Client: The target is an FHA domain-containing protein from Gemmata: MNDLEQHAVHQTIPATDPADHQPTAPAVPAVKPKLVVLRGMRIGAEYPVYEGRNVIGRFADKPVDIDLVSQESVEQIWCSRQHAVLVLDDGNVQIEDLNSLNGTWLNGVRVRAGQPRPVKPGDVVQIGTVQMRLMLV

The starting nanobody, numbered sequentially like the target, is: QVQLQESGGGLVQPGGSLRLSCIASGRTSGVFFIGWFRQVPGKERTFVSGINLLQGILYYVNSVKGRFTISRDRAKNTVYLQMNSLKPEDTAVYYCAALKRSSDEFYWGQGTQVTVSS

A model of the two together, with the target as the first chain:
């Protein structure tokens, strides 16, 4: 299969239809966990975190829950296709690396595959070169 | 489960246009991606275009950029692929595919034939 998603897929994101970006998960939680980009090509971008597994990476042969394609240029790709997973379990967040090429860090400390780490509100997760803060509001 | 129903295929001349539709029904809660793949006889299916419904990201393979446009009508639970400036190499069976958040496998439609021939 062609690896078009790595570097050849040009993203055209409709910026004017917020209804297509709203999650379909229950709107009940008073707390909506999200990752907020601190370092990347779109600083301040928000990625909702849903209950269960949230795979972070780039679309290749299969889409991922949190796709960082807009955070890296097509010439400088450090995010792996299946880079890390963020697991939300009843308010508790953990992160685990999925054998990424360029690493996953939590507050500057390397997170390795098979060694999930708890993530607290305000913590900074780094996926390759992209840094994001976990927020619970 | 998720049921996908494609339509809009047909025969067109080079330079022509077609609009494919994919209607999703059944248990669609949790579907976060809908896209199009195409298959030429004797070859594997290849990705064409898709939409990440959580982020609103639109994906296109390089060979269709600028010619194809994917869009969504949320009210009709339908995803469209507008195909302009069609070329003979776009000839294929086009399949709609959907993926749910906790699933490793796509749900597939039955396919619709697109033939670009003079």
């Amino acid at each position: 299969m062609n690896d078009l998603e790595q570097h050849a897929v040009h993203q055209t994101i409709p910026a004017t239809d917020p209804a297509d970006h709203q999650p379909t998960a229950p709107a009940v939680p008073a707390v909506k966990p999200k990752l907020v980009v601190l370092r990347g090509m779109r600083i301040g971008a928000e990625y909702p975190v849903y209950e269960g597994r949230n795979v972070i990476g780039r679309f290749a042969d299969k889409p991922v829950d949190i796709d960082l394609v807009s955070q890296e240029s097509v010439e400088q790709i450090w995010c792996s296709r299946q880079h890390a997973v963020l697991v939300l379990d009843d308010g508790n967040v953990q992160i685990e690396d999925l054998n990424s090429l360029n690493g996953t860090w939590l507050n500057g400390v390397r997170v390795r595959a098979g060694q999930p780490r708890p993530v607290k509100p305000g913590d900074v997760v780094q996926i390759g070169t992209v840094q994001m803060r976990l927020m619970l509001v | 489960q998720v049921q996908l129903q494609e339509s809009g295929g047909g025969l067109v001349q080079p330079g022509g246009s077609l609009r494919l539709s994919c209607i999703a029904s059944g248990r669609t809660s949790g579907v976060f991606f809908i896209g199009w793949f195409r298959q030429v006889p004797g070859k594997e299916r290849t990705f064409v275009s898709g939409i990440n419904l959580l982020q609103g990201i639109l994906y296109y393979v390089n060979s269709v950029k600028g010619r194809f446009t994917i869009s969504r009508d949320r009210a009709k639970n339908t995803v469209y692929l507008q195909m302009n400036s069609l070329k003979p190499e776009d000839t294929a069976v086009y399949y709609c595919a959907a993926l749910k958040r906790s699933s490793d496998e796509f749900y597939w439609g039955q396919g619709t034939q697109v033939t670009v021939s003079s």

Consultant: All structures and outcomes here are computed predictions, not assay results.

Client: Does R101D improve binding to the target?

Consultant: No, predicted binding is far worse. The binder's Arg101, in CDR3, lies against target Tyr50, hydrogen-bonds to the Glu51 backbone and forms a salt bridge with Asp65. With aspartate there is no reliable pose, plausibly because Asp65 repels it.

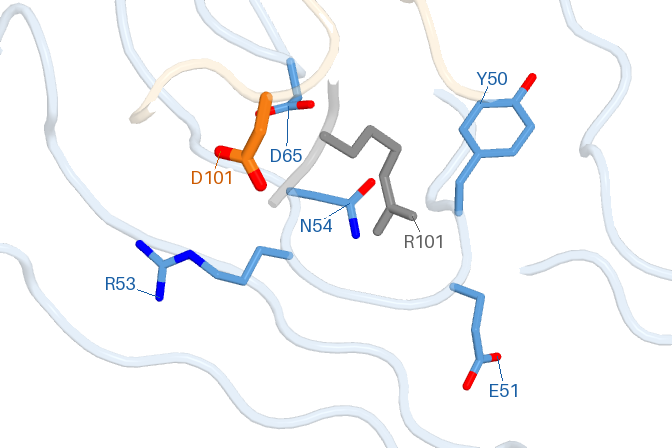
R101D beside target Tyr50, Glu51 and Asp65, with the old side chain gray, the new one orange and target residues blue. These views use one predicted model apiece and draw its polar contacts as dashes; only those that persist from model to model count as bonds in the text.

Client: How would G30I/F33L/L58T/Y59V change engagement with the target?

Consultant: It greatly weakens predicted engagement, leaving no dependable pose. Binder Gly30 and Leu58 make little contact, but Phe33 rests on target Phe59 and Pro63, and binder Tyr59 on target Phe59 and Asp67. Losing those two rings may matter, though no substitution can be singled out.

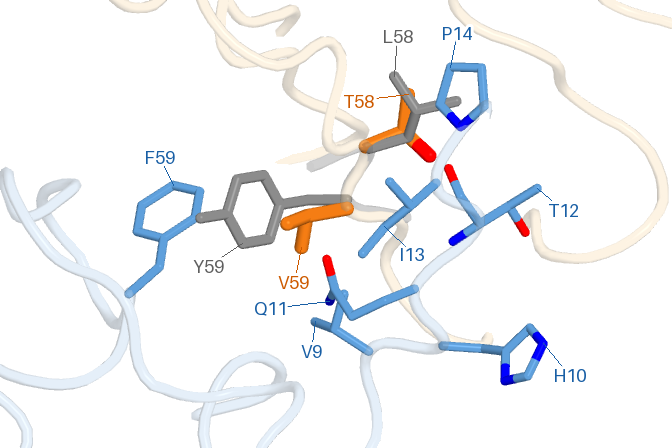
Y59V and L58T laid onto the reference pose, near target Val9 through Pro14 and Phe59.

Client: By your best estimate, does L58F strengthen, weaken or preserve binding?

Consultant: Preserves it, by this estimate, so the starting design remains the reference. In CDR2, Leu58 only grazes target Gln11, Thr12 and Ile13, and phenylalanine finds no lasting contact.

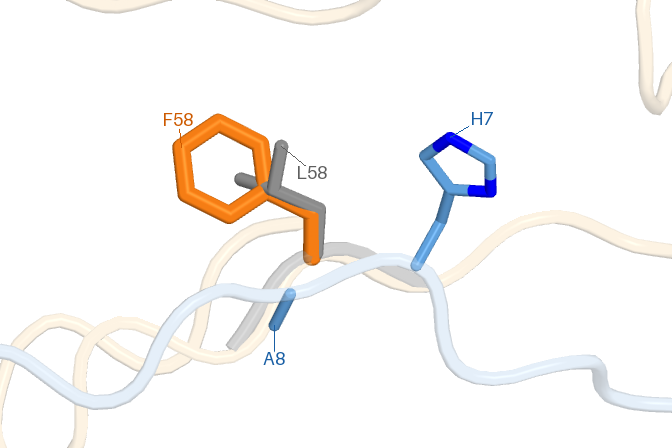
L58F in the variant's pose, near target His7 and Ala8.

Client: With Y59R, does the binder become less sticky?

Consultant: Yes, much less sticky in the prediction, with no trustworthy pose. CDR2's Tyr59 packs against target Phe59 and hydrogen-bonds to Asp67. Arginine could in principle pair with that aspartate, but charge apparently cannot replace the ring and hydroxyl.

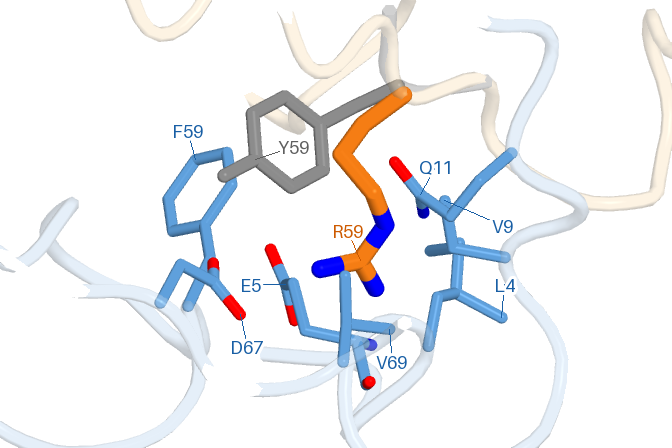
Y59R laid onto the reference pose, near target Phe59, Asp67 and Val69.

Client: Does R101V improve binding?

Consultant: No, it is predicted to be roughly neutral and is not kept. Valine still touches target Tyr50 but loses the salt bridge. The pose shifts, shedding some contacts, while binder Ser102 gains hydrogen bonds to target Glu51, Arg53 and Asp65, which may compensate.

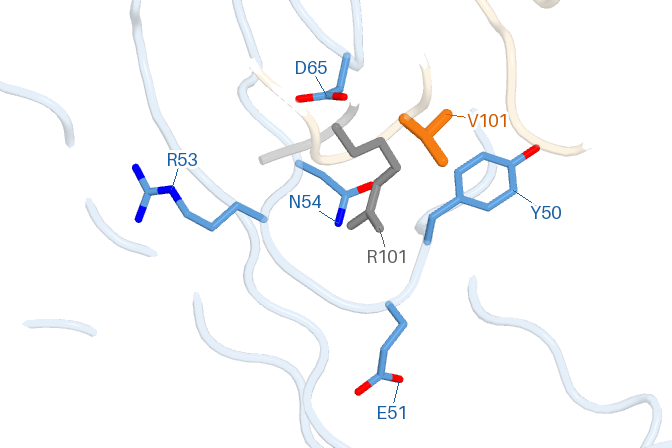
R101V beside target Tyr50, Glu51, Arg53 and Asp65.

Client: How would N52Q change engagement?

Consultant: It greatly strengthens computed engagement, and this variant becomes the reference. In CDR2, Asn52 hydrogen-bonds to the backbone of target Val64. Glutamine, one carbon longer, reaches the backbones of both Val64 and Asp65, and binder Leu54 also settles against Asp65. The extra reach probably lets the amide fit better.

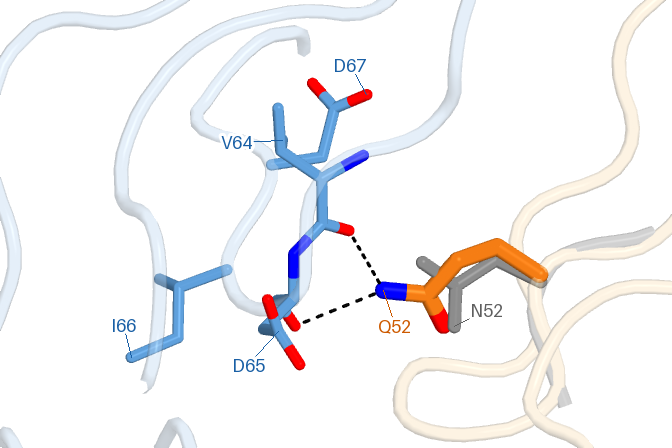
N52Q in the variant's pose, beside target Val64 through Asp67.

Client: What is your estimate for F106W: stronger, weaker or preserved binding?

Consultant: Preserved, by this estimate, so the reference stands. CDR3's Phe106 only brushes target Asp61 and Pro63. The larger tryptophan sits against Pro63, without evident benefit.

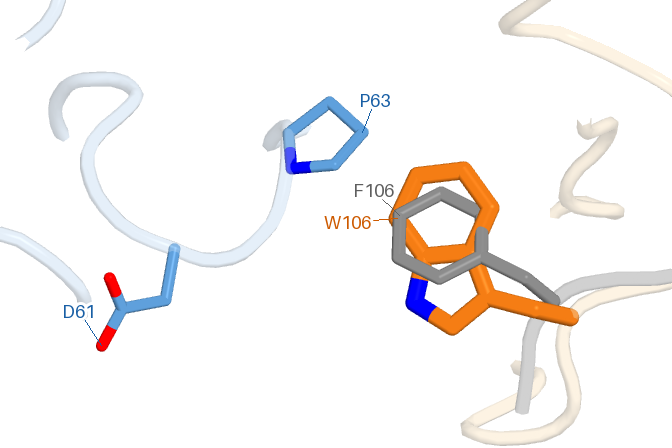
F106W in the variant's pose, beside target Asp61 and Pro63.

Client: Does Q52K make the binder less sticky?

Consultant: Yes, it is expected to be far less sticky, and no convincing pose emerges. Binder Gln52 bonds to the target backbone at Val64 and Asp65. Lysine swaps its neutral amide for a longer, charged chain that probably cannot reproduce those bonds.

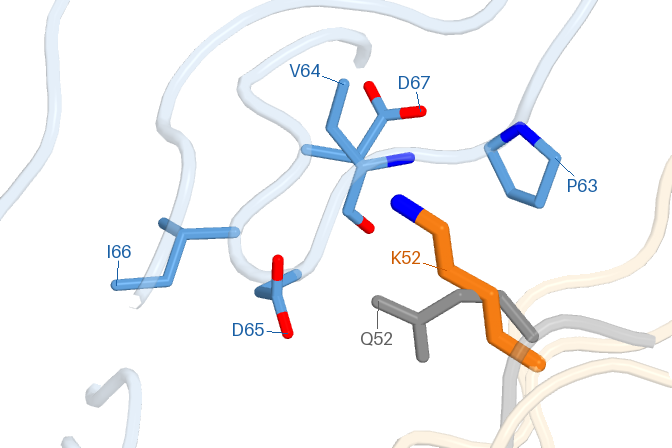
Q52K laid onto the reference pose, beside target Pro63 through Asp67.

Client: Does G26A improve binding?

Consultant: No, it is roughly neutral in the model and is not carried forward. Neither residue at this CDR1 position holds a target contact. A salt bridge appears between binder Arg74 and target Asp20, with no clear gain.

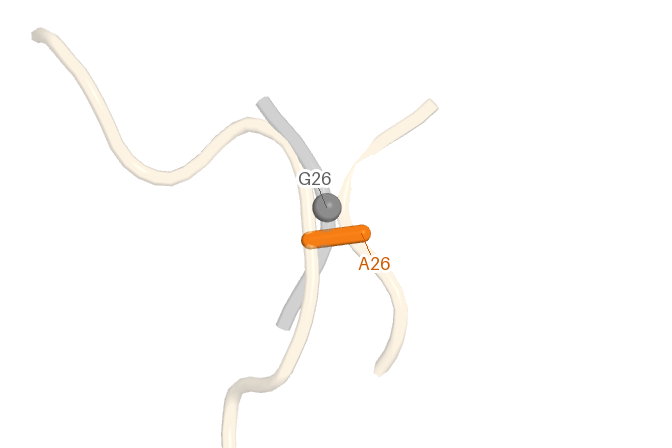
G26A in the variant's pose, with no target residue close enough to draw.

Client: How would R101D change engagement now that the binder carries Gln52?

Consultant: It sharply weakens modelled engagement. In the reference, Arg101 contacts target Tyr50, Glu51, Arg53, Asn54 and Asp65, whereas aspartate merely skims Arg53 and Asp65. Since valine is tolerated in the starting design, introducing negative charge seems more damaging than losing arginine.

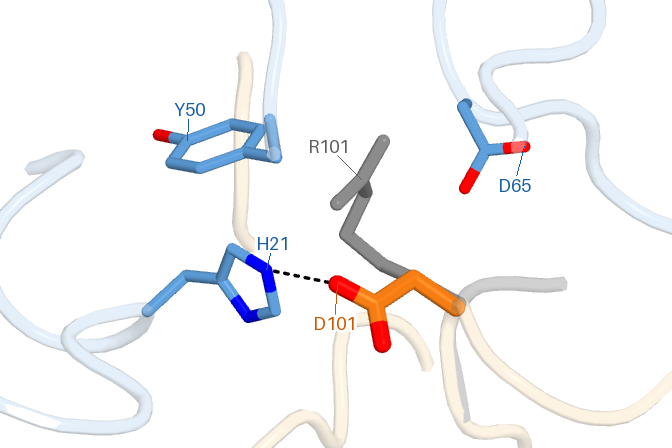
R101D in the variant's pose, near target His21, Tyr50 and Asp65.

Client: Would you expect L54T to strengthen, weaken or preserve binding?

Consultant: Weaken it, by this estimate. CDR2's Leu54 lies against target Tyr50 and Asp65, while the smaller, more polar threonine keeps only Tyr50. Binder Arg101 also loses hydrogen bonds, suggesting that hydrophobic bulk here supports neighboring contacts.

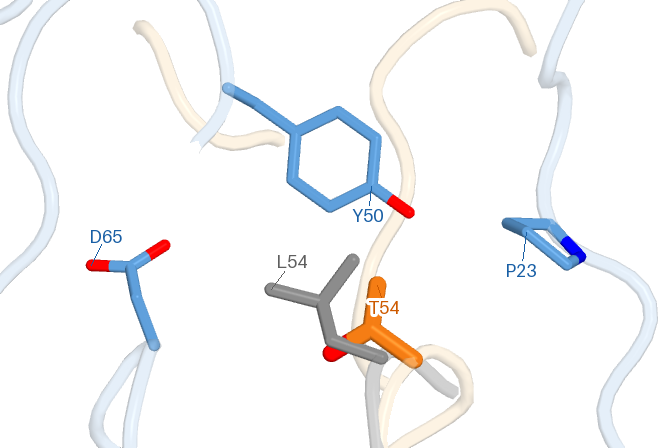
L54T in the variant's pose, near target Pro23, Tyr50 and Asp65.

Client: With L54I/L99F/D104A/F106W, does the binder become less sticky?

Consultant: No, it is predicted to be stickier and becomes the reference. Binder Ile54 adds target Pro48 to leucine's contacts. In CDR3, Phe99 covers target Lys62 and Pro63 as leucine does, Ala104 gives up the salt bridge to Lys62, and Trp106 rests on Pro63. Better packing may outweigh the lost polar contacts, but no single substitution earns the credit, and F106W alone is neutral.

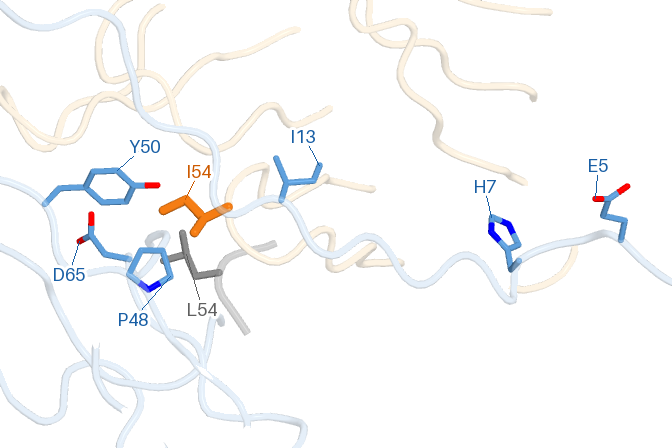
L54I beside target Pro48, Tyr50 and Asp65.

Client: Does A104R improve binding?

Consultant: Yes, predicted binding improves, making this the reference. Binder Ala104 scarcely reaches target Lys62. Arginine forms a salt bridge with target Asp65 and lies along Arg53, apparently gaining enough to offset their like charges. Binder Arg101 also regains hydrogen bonds to target Glu51, Arg53 and Asn54.

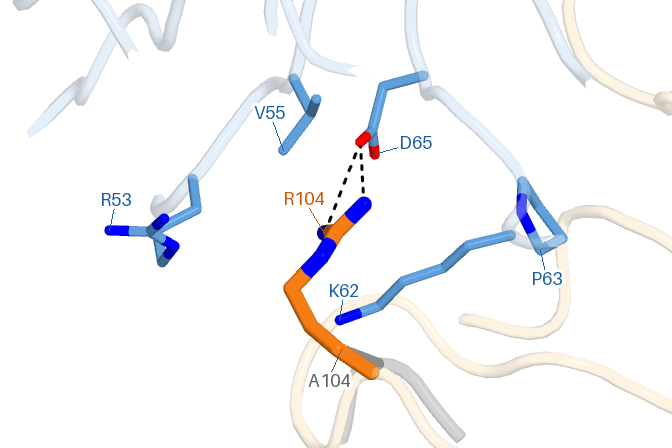
A104R beside target Arg53, Lys62 and Asp65.

Client: How would F32V change engagement?

Consultant: It greatly weakens predicted engagement. CDR1's Phe32 spans target Pro63, Val64 and Asp65, while valine makes no stable contact. Binder Gln52 also loses its bonds to the target backbone, so the ring may help seat the binder on this loop.

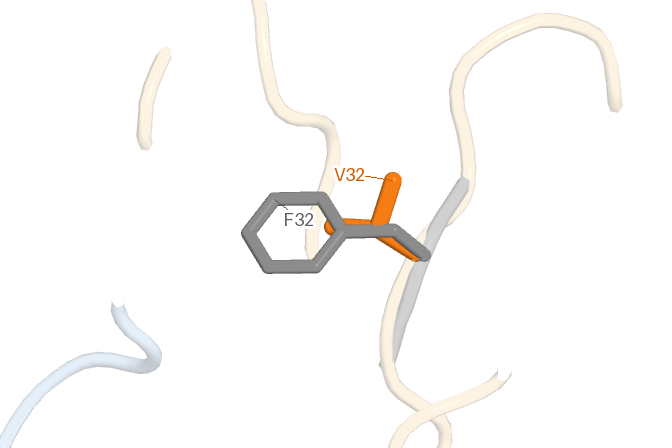
F32V in the variant's pose, with no target residue close enough to draw.

Client: What is your best estimate for R104S?

Consultant: It weakens computed binding, so the reference stays. Serine loses the arginine's contacts with target Arg53 and Asp65, presumably being too short and lacking the charge. Binder Arg101 loses hydrogen bonds as well.

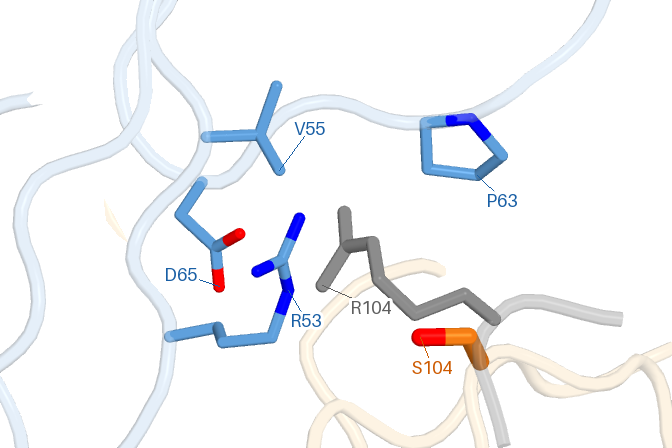
R104S near target Arg53, Val55, Pro63 and Asp65.

Client: Which design is best overall?

Consultant: The one carrying N52Q/L54I/L99F/D104R/F106W, predicted to bind far better than the start, with a confidently modelled interface: QVQLQESGGGLVQPGGSLRLSCIASGRTSGVFFIGWFRQVPGKERTFVSGIQLIQGILYYVNSVKGRFTISRDRAKNTVYLQMNSLKPEDTAVYYCAAFKRSSREWYWGQGTQVTVSS

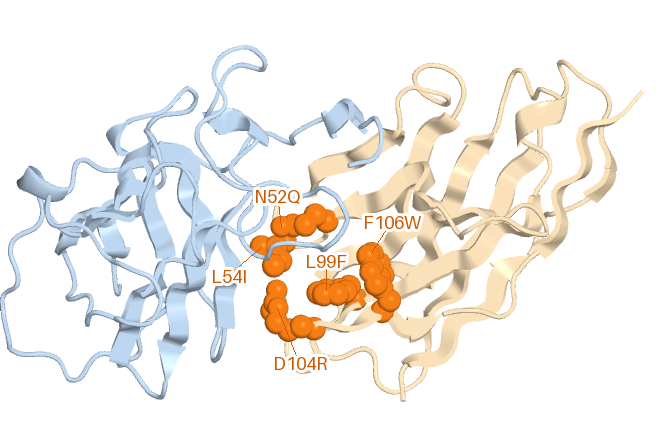
The final complex, target pale blue and binder pale orange, with side chains that differ from the start as orange spheres.

Client: What does this target want from a binder?

Consultant: The predictions favor a close fit to the target loop from Phe59 to Asp67 and to nearby Tyr50. On the binder, that means aromatic rings at 32 and 59, glutamine at 52 to reach the target backbone, a hydrophobic isoleucine or leucine at 54, and arginine at 104 to pair with target Asp65. Binder Phe33, Phe99 and Trp106 surround target Pro63, though their individual benefits are unproven. Position 101 carries arginine, but accepts valine in the starting design.

The predictions disfavor aspartate at binder position 101, lysine at 52, arginine at 59, and small side chains at 32, 54 or 104. Positive charge appears to help only where it fits, even against this acidic loop.